Antibody Fv mutations against a tail fiber assembly protein

An arginine in a loop of the target, the tail fiber assembly protein from Enterobacteriaceae, was the landmark of the binding site. The starting antibody Fv surrounded it with acidic and aromatic side chains, drawing on both its heavy chain (HC) and its light chain (LC).

Target sequence: MVNIKNFTPGNPKTPEQLELANKHRVLFLFSEDGQEWYEAQKQFAADTIKFSYDSDGVIRSISRDVSALWPVNMSVAEVADTTANREWISAAAGGLMVRTL

Starting Fv: VH: EVKLEESGGGLVQAGGSMKLSCVASGFDVTDYGGNWVRQSPEKGLEWVAEIALKFFNYATHYAESVKGRFSISRDDSRSTVYLQMNNLRAEDTGIYYCTRDLYTPNYNVYYWGQGTSVTVSS VL: DIVLTQSPASLAVSPGQRATISCRPSESVKNILGDLLNWFQQKPGQPPKLLIYAASKLASGVPARFTGSGSGTDFSLNIHPMEEDDIAMYFCQQLYDFPLTFGGGTKLEIK

Here is the predicted structure of the unmutated complex.
């Protein structure tokens, strides 16, 4: 199960990224191990629950569609879409914004 | 809860000045851009100004119709975006909305405030 | 500037039927990340509310009877089945380039 830590804004690193940033109003996020957010999304399975969590481990957003997350200053992880995991995530979010479960 | 609250609107004479405020809560304002969008019966929805997030050194952009007269700014310590409007004209009349925006197509994070009304009398 | 042409300007639809609203940008609003086009609903006395982002993705809390389609320079918003709660103005918006621009709006009414 994918867990990618600490995305933050960063400068474009490839010619394609530079074109997007300069021409098309695109901001890039990079994980602490250097993964770029739009490319990193491809690692997540289609049928999992994805969530962002902050440096305190608090779940801040949840979606089955990873492209719906914007993990600025956050980490992103996935879990299998099971009844037990849906219940666990709902309880852990505790009144926080819960989307798409 | 994400919340954007505009204030500072009202009645002003043509040639006058007015400053709008937008107070944000429920998110870290340093990670987002801010915009002003206005609405009038004559022109519909019209983007006015943008101030970029901290990463882009708060770079600003303006609609041509307001360039040189309006100034967007932000104070991240107060979670507030401002619009200073000078040399106001009748065509500036409308409802002014503060919006939170990102520079990517994949947002469920685009939010509008409730709006503040600006009327410029001639 | 990218002009967004919405059609029709006004549309009356019977409950249960299909409403279709068109938005045509004057140039492509697509990059390698997708189509940079949003749809908003505005009910009387309220601010606009996001319905659809990235041309076809449903915003949180929006009913599945709303669907967005199209790419590049030709986009549609479909509402099926039409409900009385859907009476509103509808706007498209492009986020591809400055100045950010909106369509002229479509007034949707019950027939």
């Amino acid at each position: 199960m994918v867990n990618i830590k600490n995305f933050t804004p960063g400068n474009p690193k490839t010619p394609e990224q530079l074109e997007l940033a300069n021409k098309h109003r695109v901001l890039f996020l990079f994980s602490e191990d250097g993964q770029e957010w739009y490319e990193a999304q491809k690692q997540f399975a289609a049928d999992t629950i994805k969530f962002s969590y902050d440096s305190d481990g608090v779940i801040r957003s949840i979606s089955r569609d990873v492209s719906a997350l914007w993990p600025v200053n956050m980490s992103v992880a996935e879990v299998a879409d099971t009844t037990a995991n849906r219940e666990w995530i709902s309880a852990a979010a505790g009144g926080l914004m819960v989307r798409t479960l | 809860e994400v919340k954007l609250e505009e204030s500072g609107g009202g009645l002003v004479q043509a040639g006058g000045s007015m400053k709008l405020s937008c107070v944000a809560s429920g998110f870290d304002v340093t990670d987002y851009g801010g915009n002003w969008v206005r609405q009038s019966p004559e022109k519909g929805l019209e983007w006015v100004a943008e101030i970029a997030l901290k990463f882009f050194n708060y770079a600003t952009h303006y609609a041509e119709s307001v360039k040189g007269r309006f100034s967007i700014s932000r104070d991240d310590s107060r979670s507030t975006v401002y619009l200073q409007m000078n040399n106001l004209r009748a065509e500036d009349t409308g409802i002014y909305y503060c919006t939170r925006d990102l520079y990517t197509p994949n947002y469920n994070v685009y939010y509008w405030g409730q709006g503040t009304s600006v009327t410029v009398s001639s | 500037d990218i002009v967004l042409t919405q059609s029709p300007a006004s549309l009356a639809v019977s409950p249960g039927q299909r409403a279709t609203i068109s938005c045509r940008p004057s140039e492509s609003v697509k990059n390698i990340l997708g189509d940079l086009l949003n749809w908003f609903q505005q009910k009387p006395g309220q601010p606009p509310k996001l319905l659809i982002y990235a041309a076809s993705k449903l915003a949180s809390g929006v009913p599945a009877r709303f669907t967005g389609s199209g790419s590049g320079t030709d986009f549609s918003l479909n509402i099926h089945p039409m409900e009385e709660d859907d009476i509103a103005m509808y706007f498209c918006q492009q986020l591809y380039d400055f100045p950010l621009t909106f369509g002229g709006g479509t007034k949707l009414e019950i027939k």

All structures were modeled, and the effects on binding are computed estimates that no experiment has tested. Numbering is sequential along each chain.

At the start, that arginine, target R25, formed salt bridges with HC E50 and HC D101. The HC loops also reached target P9 to N11, L27, Y38 and W70, while the LC lay against helical target residues L20 and H24. Each mutant was made from the best design so far, the incumbent, and compared with it.

Mutant 1. HC F55N replaced a CDR-H2 phenylalanine that rested against target P9, G10, N11 and L27. Once it was in place, the binder was predicted to hold the target more loosely, and the incumbent stayed. The mutant could not be placed reliably, so its contacts were unknown. A small amide probably could not cover the surface that the ring had.

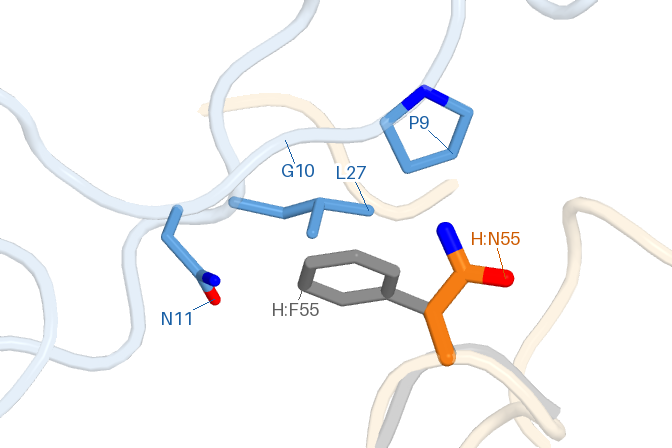
HC F55N laid onto the incumbent's pose, with the old side chain gray, the new one orange and target P9, G10, N11 and L27 blue. Dashes in these pictures mark polar contacts in a single prediction; only those that persist from model to model count as bonds in the text.

Mutant 2. HC N106W + LC S60Q changed a CDR-H3 asparagine that touched target S67 and a CDR-L2 serine with no steady partner. With this pair, the modeled binder appeared to bind about as tightly, and neither mutation was kept. The tryptophan only grazed target Y38, Q41 and S67, the glutamine met target V98, and HC P105 gained contact with target Y38. The large ring apparently found little to bury itself against.

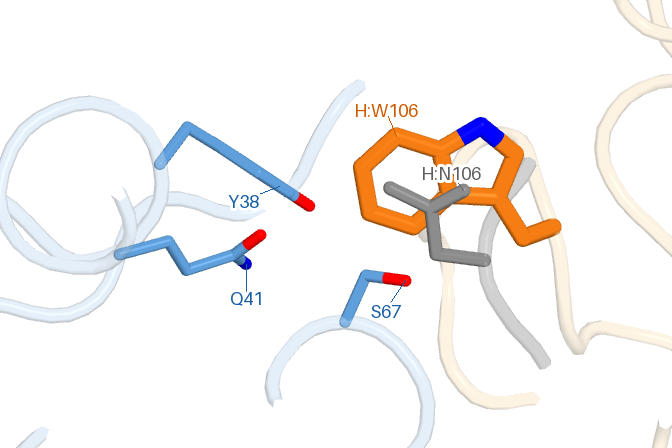
HC N106W beside target Y38, Q41 and S67.

Mutant 3. HC D31L + LC F98Y altered a CDR-H1 aspartate lying against target V72 and a CDR-L3 phenylalanine lying against target R25. When both were introduced, predicted binding improved, and this mutant became the incumbent. Both contacts persisted, and the tyrosine added a hydrogen bond to target R25. Leucine plausibly suited a valine neighbor better than a charged group did, and the new hydroxyl may have helped secure the arginine, but neither mutation was tested alone.

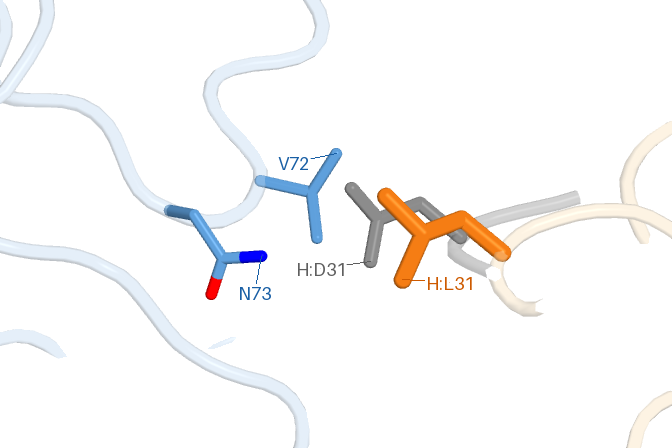
HC D31L beside target V72 and N73.

Mutant 4. HC L53V + HC D101E shortened a CDR-H2 leucine that brushed target L27 and lengthened the CDR-H3 aspartate salt-bridged to target R25. Once both were made, the computed binding was looser, and the pair was dropped. No dependable pose emerged. The longer acid may have misplaced its charge, although the valine could equally have been responsible.

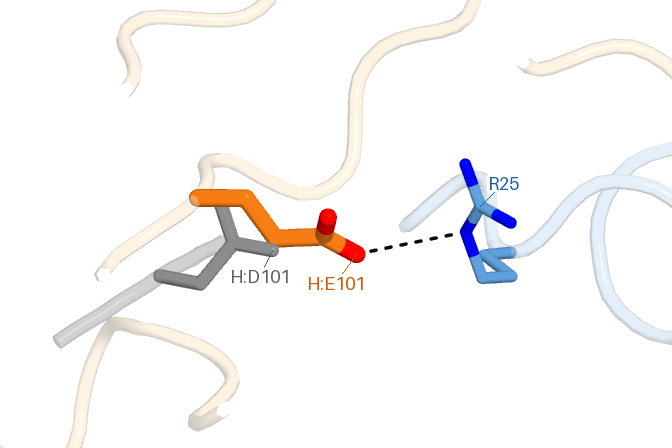
HC D101E with target R25.

Mutant 5. LC K57H replaced a CDR-L2 lysine that formed a salt bridge with target D65 and a hydrogen bond with target S67. With histidine there, the binder appeared to bind about as tightly in the model, and the lysine was retained. Histidine hydrogen-bonded to target D65, suggesting that a polar partner could serve here without a full salt bridge.

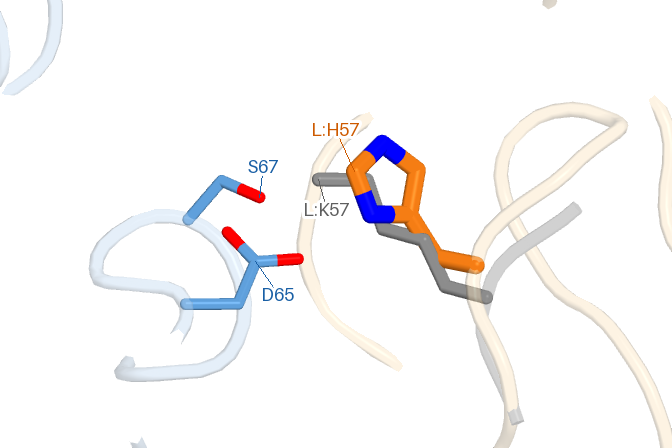
LC K57H with target D65 and S67.

Mutant 6. HC F55Q put glutamine in place of the ring covering target P9, G10, N11 and L27. When it was introduced, predicted binding declined, and the incumbent stood. The glutamine hydrogen-bonded to the backbone of target G10. Elsewhere, HC L53 settled against target L27 and LC L33 left target L20. The polar bond seemed a poor exchange for the ring's broad contact.

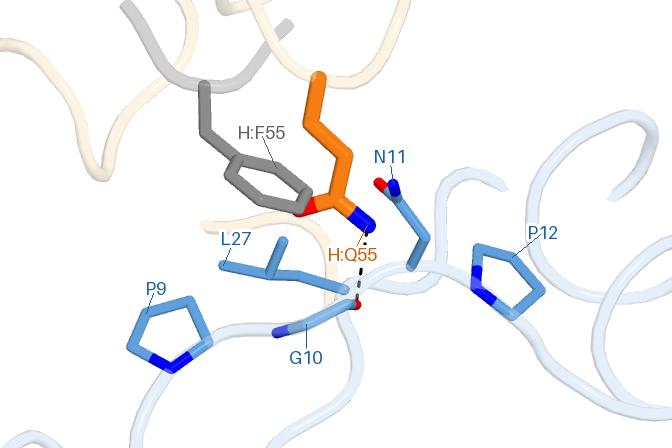
HC F55Q near target P9 to P12 and L27.

Mutant 7. HC F55Q + LC L95I combined the same ring replacement with a change in CDR-L3, where the leucine's backbone hydrogen-bonded to target R25. Once the pair was in place, the binder was expected to bind more loosely, and neither was kept. The glutamine again bonded to the target G10 backbone, while the isoleucine only skimmed target R25. Losing the ring was probably enough to explain the decline, and the LC mutation did not rescue it.

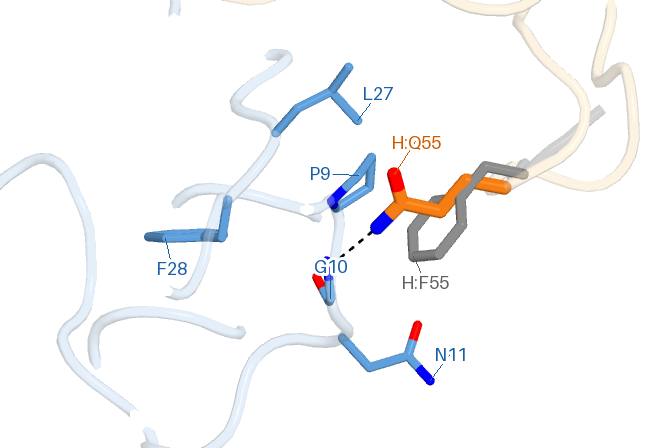
HC F55Q near target P9, G10, N11, L27 and F28.

Mutant 8. HC Y107F removed the hydroxyl from a CDR-H3 tyrosine that leaned on target L69 and W70. With this mutation, predicted binding appeared about as tight as before, and tyrosine stayed. The phenylalanine kept both neighbors and also touched target A68, so the hydroxyl seemed to contribute little in this incumbent.

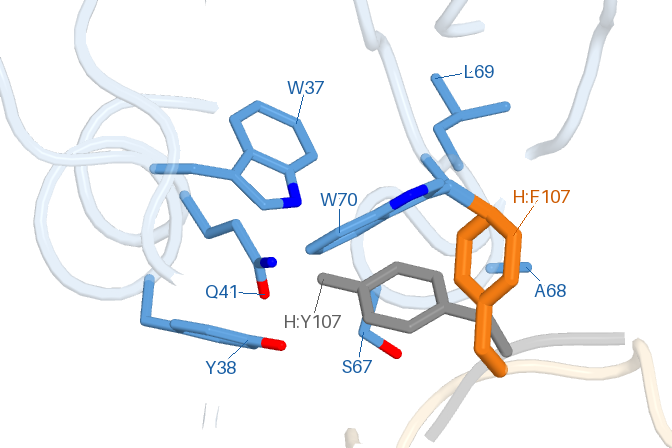
HC Y107F among target residues including Y38, A68, L69 and W70.

Mutant 9. HC V109K placed lysine at a CDR-H3 position that had no consistent contact with the target. When it entered the incumbent, computed binding improved, and the mutation was carried forward. The lysine itself just brushed target S61. HC L31 gained contact with target N73 and HC N106 with target S67, while HC L102 lost target W70. These contacts did not clearly explain the gain, which may have come from a small adjustment of the loop.

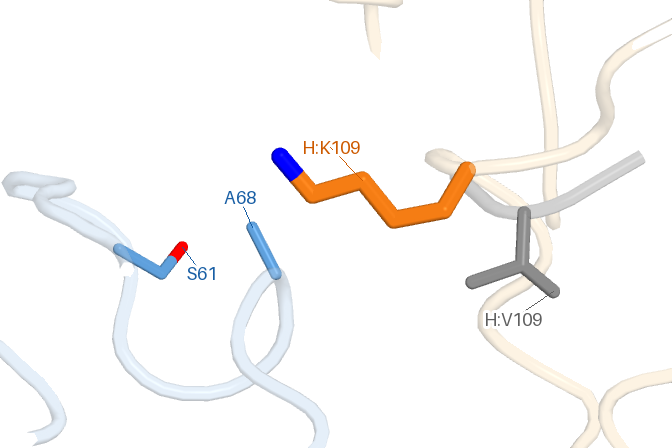
HC V109K with target S61 and A68.

Mutant 10. HC Y103Q replaced a CDR-H3 tyrosine that lay against target R25 and L27 and shared a backbone-to-backbone hydrogen bond with the latter. Once it was made, the binder was predicted to bind far more loosely, and the mutant was discarded. The backbone bond survived, but the ring's contacts vanished, and HC L31 lost target N73. The flat aromatic surface against the arginine and leucine therefore seemed to supply something the backbone bond could not.

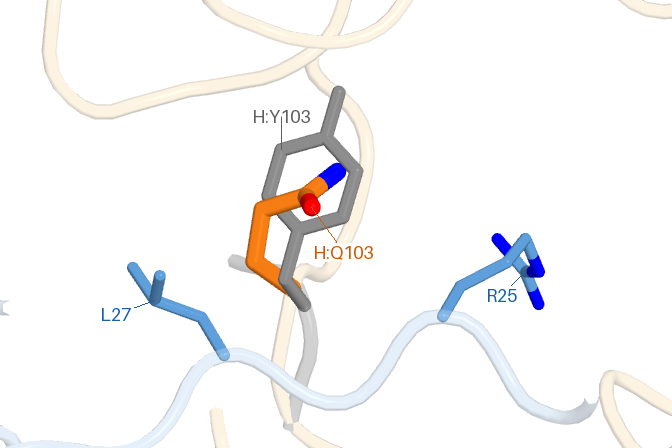
HC Y103Q beside target R25 and L27.

Mutant 11. LC N31I changed a CDR-L1 asparagine that sat against target L20. With isoleucine there, the modeled binder appeared to bind more tightly, and this mutant became the incumbent. The new side chain touched both target L20 and H24, about a helical turn apart. HC Y107 also gained a hydrogen bond to target R25, while HC N106 no longer nestled against target S67. A branched hydrocarbon probably matched this face of the helix better than an amide.

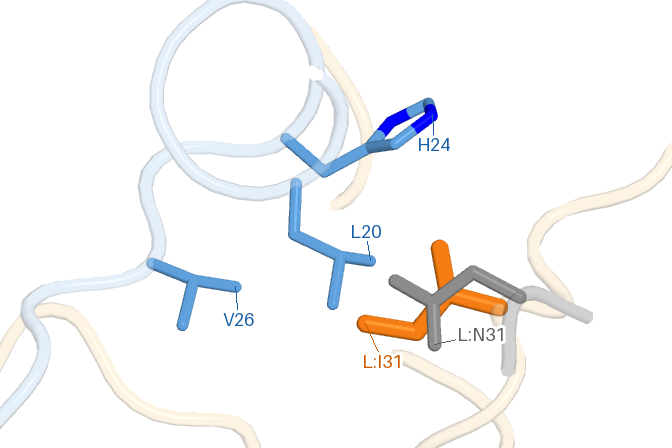
LC N31I beside target L20, H24 and V26.

Mutant 12. HC N106D put an acid in place of the CDR-H3 amide that now hydrogen-bonded to the backbone of target S67. When it was introduced, predicted binding declined sharply, and asparagine was retained. The aspartate touched target Y38 and S67 without that bond. HC P105 lost target Y38, and HC Y107 traded its bond to target R25 for contact with target W70. Since tryptophan had been tolerated here in an earlier paired mutant, the likeliest problem was negative charge, perhaps because target D65 was nearby.

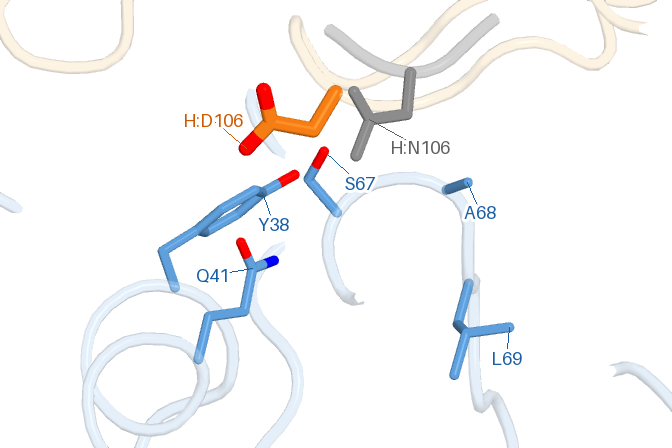
HC N106D with target Y38, Q41 and S67 to L69.

Mutant 13. HC F55T substituted threonine for the CDR-H2 ring spanning target P9, G10, N11 and L27. Once it was in place, the computed hold on the target was looser, and the incumbent stayed. Threonine reached only target L27. HC Y107 gained target W70, but HC L31, P105 and N106 lost their respective links to target N73, Y38 and S67. The side chain was probably too short to bridge the patch.

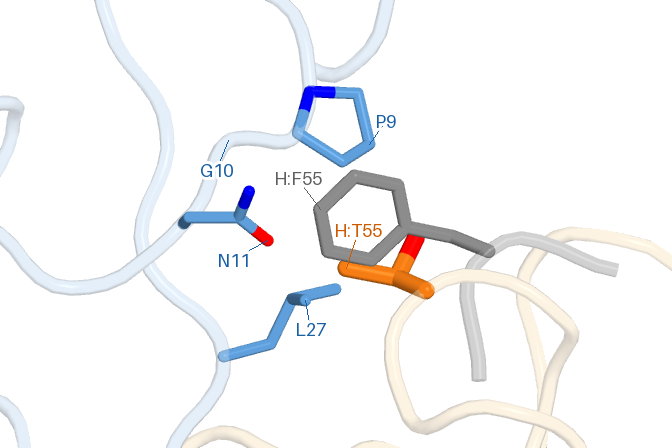
HC F55T near target P9, G10, N11 and L27.

Mutant 14. HC Y103R exchanged the tyrosine lying against target R25 and L27, and backbone-bonded to the latter, for arginine. With this change, the binder appeared to bind far less tightly in the model, and it was not kept. The new arginine still touched target R25, but the pose shifted, and the backbone bond and the salt bridges from HC E50 and D101 were lost. Fresh contacts elsewhere with target H24, V26 and W70 did not compensate. A positive charge beside the target's arginine plausibly disrupted the acidic network around it.

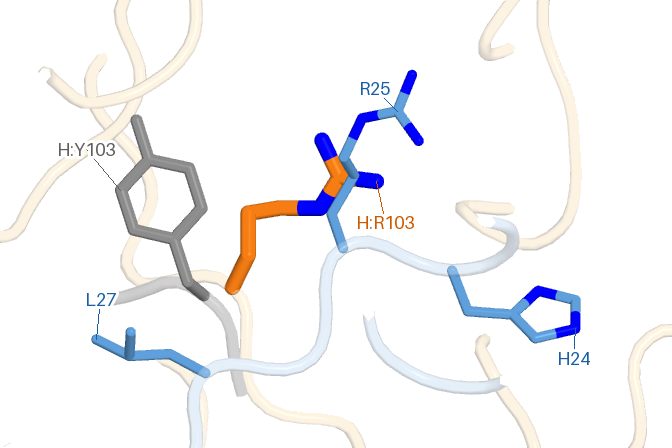
HC Y103R with target H24, R25 and L27.

Mutant 15. HC F55K set lysine where the phenylalanine met target P9, G10, N11 and L27. When it was introduced, expected binding fell steeply, and the incumbent stood. Lysine hydrogen-bonded to target N11 and the target G10 backbone, while HC L102 gained target W70 and HC L31 lost target N73. Polar bonds again seemed unable to replace the ring, and a partly buried charge may have added to the cost.

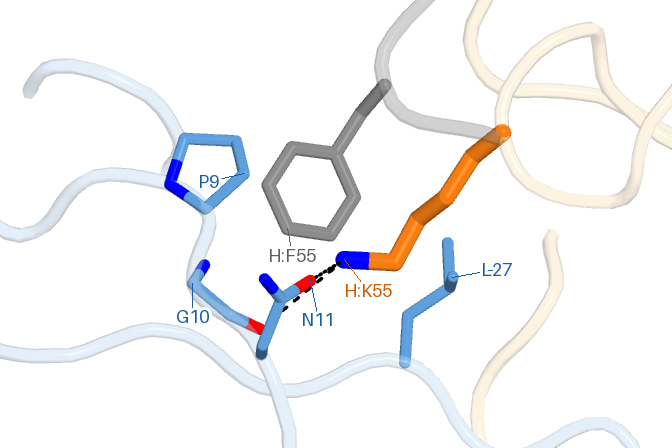
HC F55K near target P9, G10, N11 and L27.

Mutant 16. LC L36F + LC Y96F changed a CDR-L1 leucine that grazed target H24 and a CDR-L3 tyrosine that rested on that histidine and hydrogen-bonded to it through the backbone. Once both were made, the binder was predicted to bind more loosely, and the pair was dropped. LC F36 contacted target H24 and V26, while LC F96 stayed against target H24 but lost the bond. Added bulk may have nudged the histidine, though the two mutations' effects could not be separated.

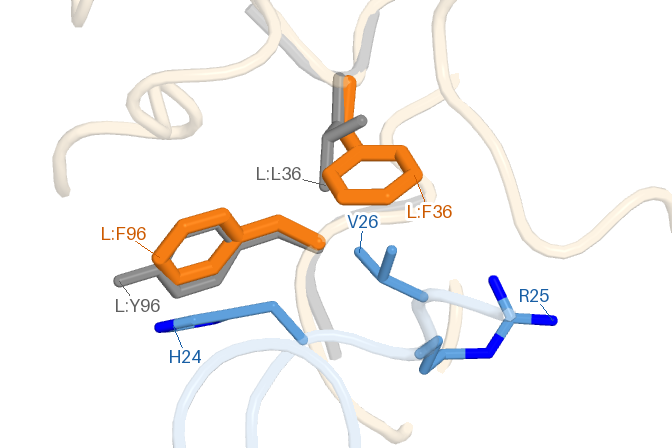
LC L36F + LC Y96F around target H24, R25 and V26.

Mutant 17. HC T104W enlarged a CDR-H3 threonine that hydrogen-bonded to target Y38 and touched target W70. With tryptophan there, the modeled binder appeared to bind far less tightly, and threonine stayed. The pose shifted, leaving the tryptophan against target V26 and Y38, its backbone bonded to those of target R25 and L27. HC P105 gained target W70, but HC Y103 lost its backbone bond and HC L31 left target V72 and N73. The indole was probably too large for the original arrangement.

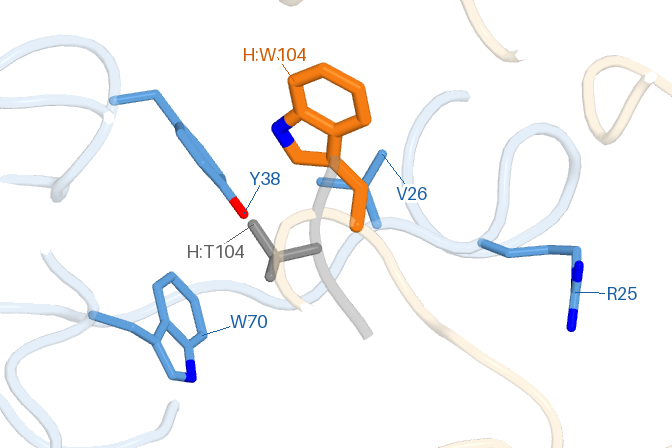
HC T104W with target R25, V26, Y38 and W70.

The best design overall was mutant 11, which carried HC D31L + HC V109K + LC N31I + LC F98Y. It was predicted to bind far better than the starting Fv, with moderate confidence in the modeled interface.

Final Fv: VH: EVKLEESGGGLVQAGGSMKLSCVASGFDVTLYGGNWVRQSPEKGLEWVAEIALKFFNYATHYAESVKGRFSISRDDSRSTVYLQMNNLRAEDTGIYYCTRDLYTPNYNKYYWGQGTSVTVSS VL: DIVLTQSPASLAVSPGQRATISCRPSESVKIILGDLLNWFQQKPGQPPKLLIYAASKLASGVPARFTGSGSGTDFSLNIHPMEEDDIAMYFCQQLYDYPLTFGGGTKLEIK

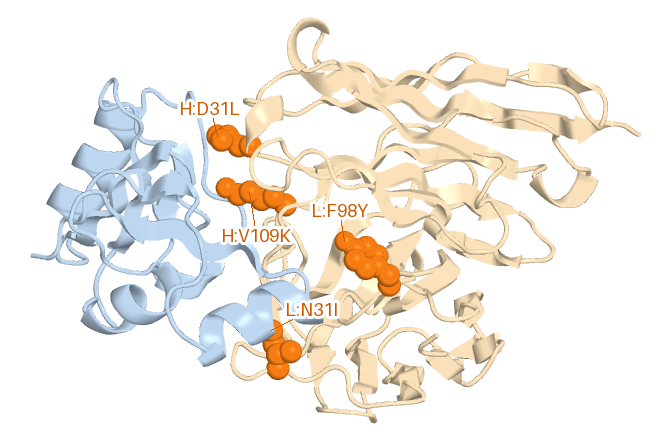
The final complex, with the target pale blue, the binder pale orange and the side chains that differ from the start as orange spheres.

The predictions favored a binder that enclosed target R25, with acids at HC E50 and D101, an aromatic ring at HC Y103, and hydrogen bonds in the final model from LC Y98 and HC Y107. They also favored a broad nonpolar ring at HC F55 across target P9 to N11 and L27, a small hydrogen-bonding residue at HC T104, and an uncharged one at HC N106. A hydrophobic side chain suited LC position 31, against target L20 and H24. Leucine at HC position 31 and tyrosine at LC position 98 were supported only as a pair, and lysine at HC position 109 helped for unclear reasons.

The predictions disfavored polar or charged replacements for HC F55 and Y103, negative charge at HC position 106 and bulk at HC position 104. New hydrogen bonds or extra contacts did not make up for losing either aromatic ring or disturbing the fit around target R25.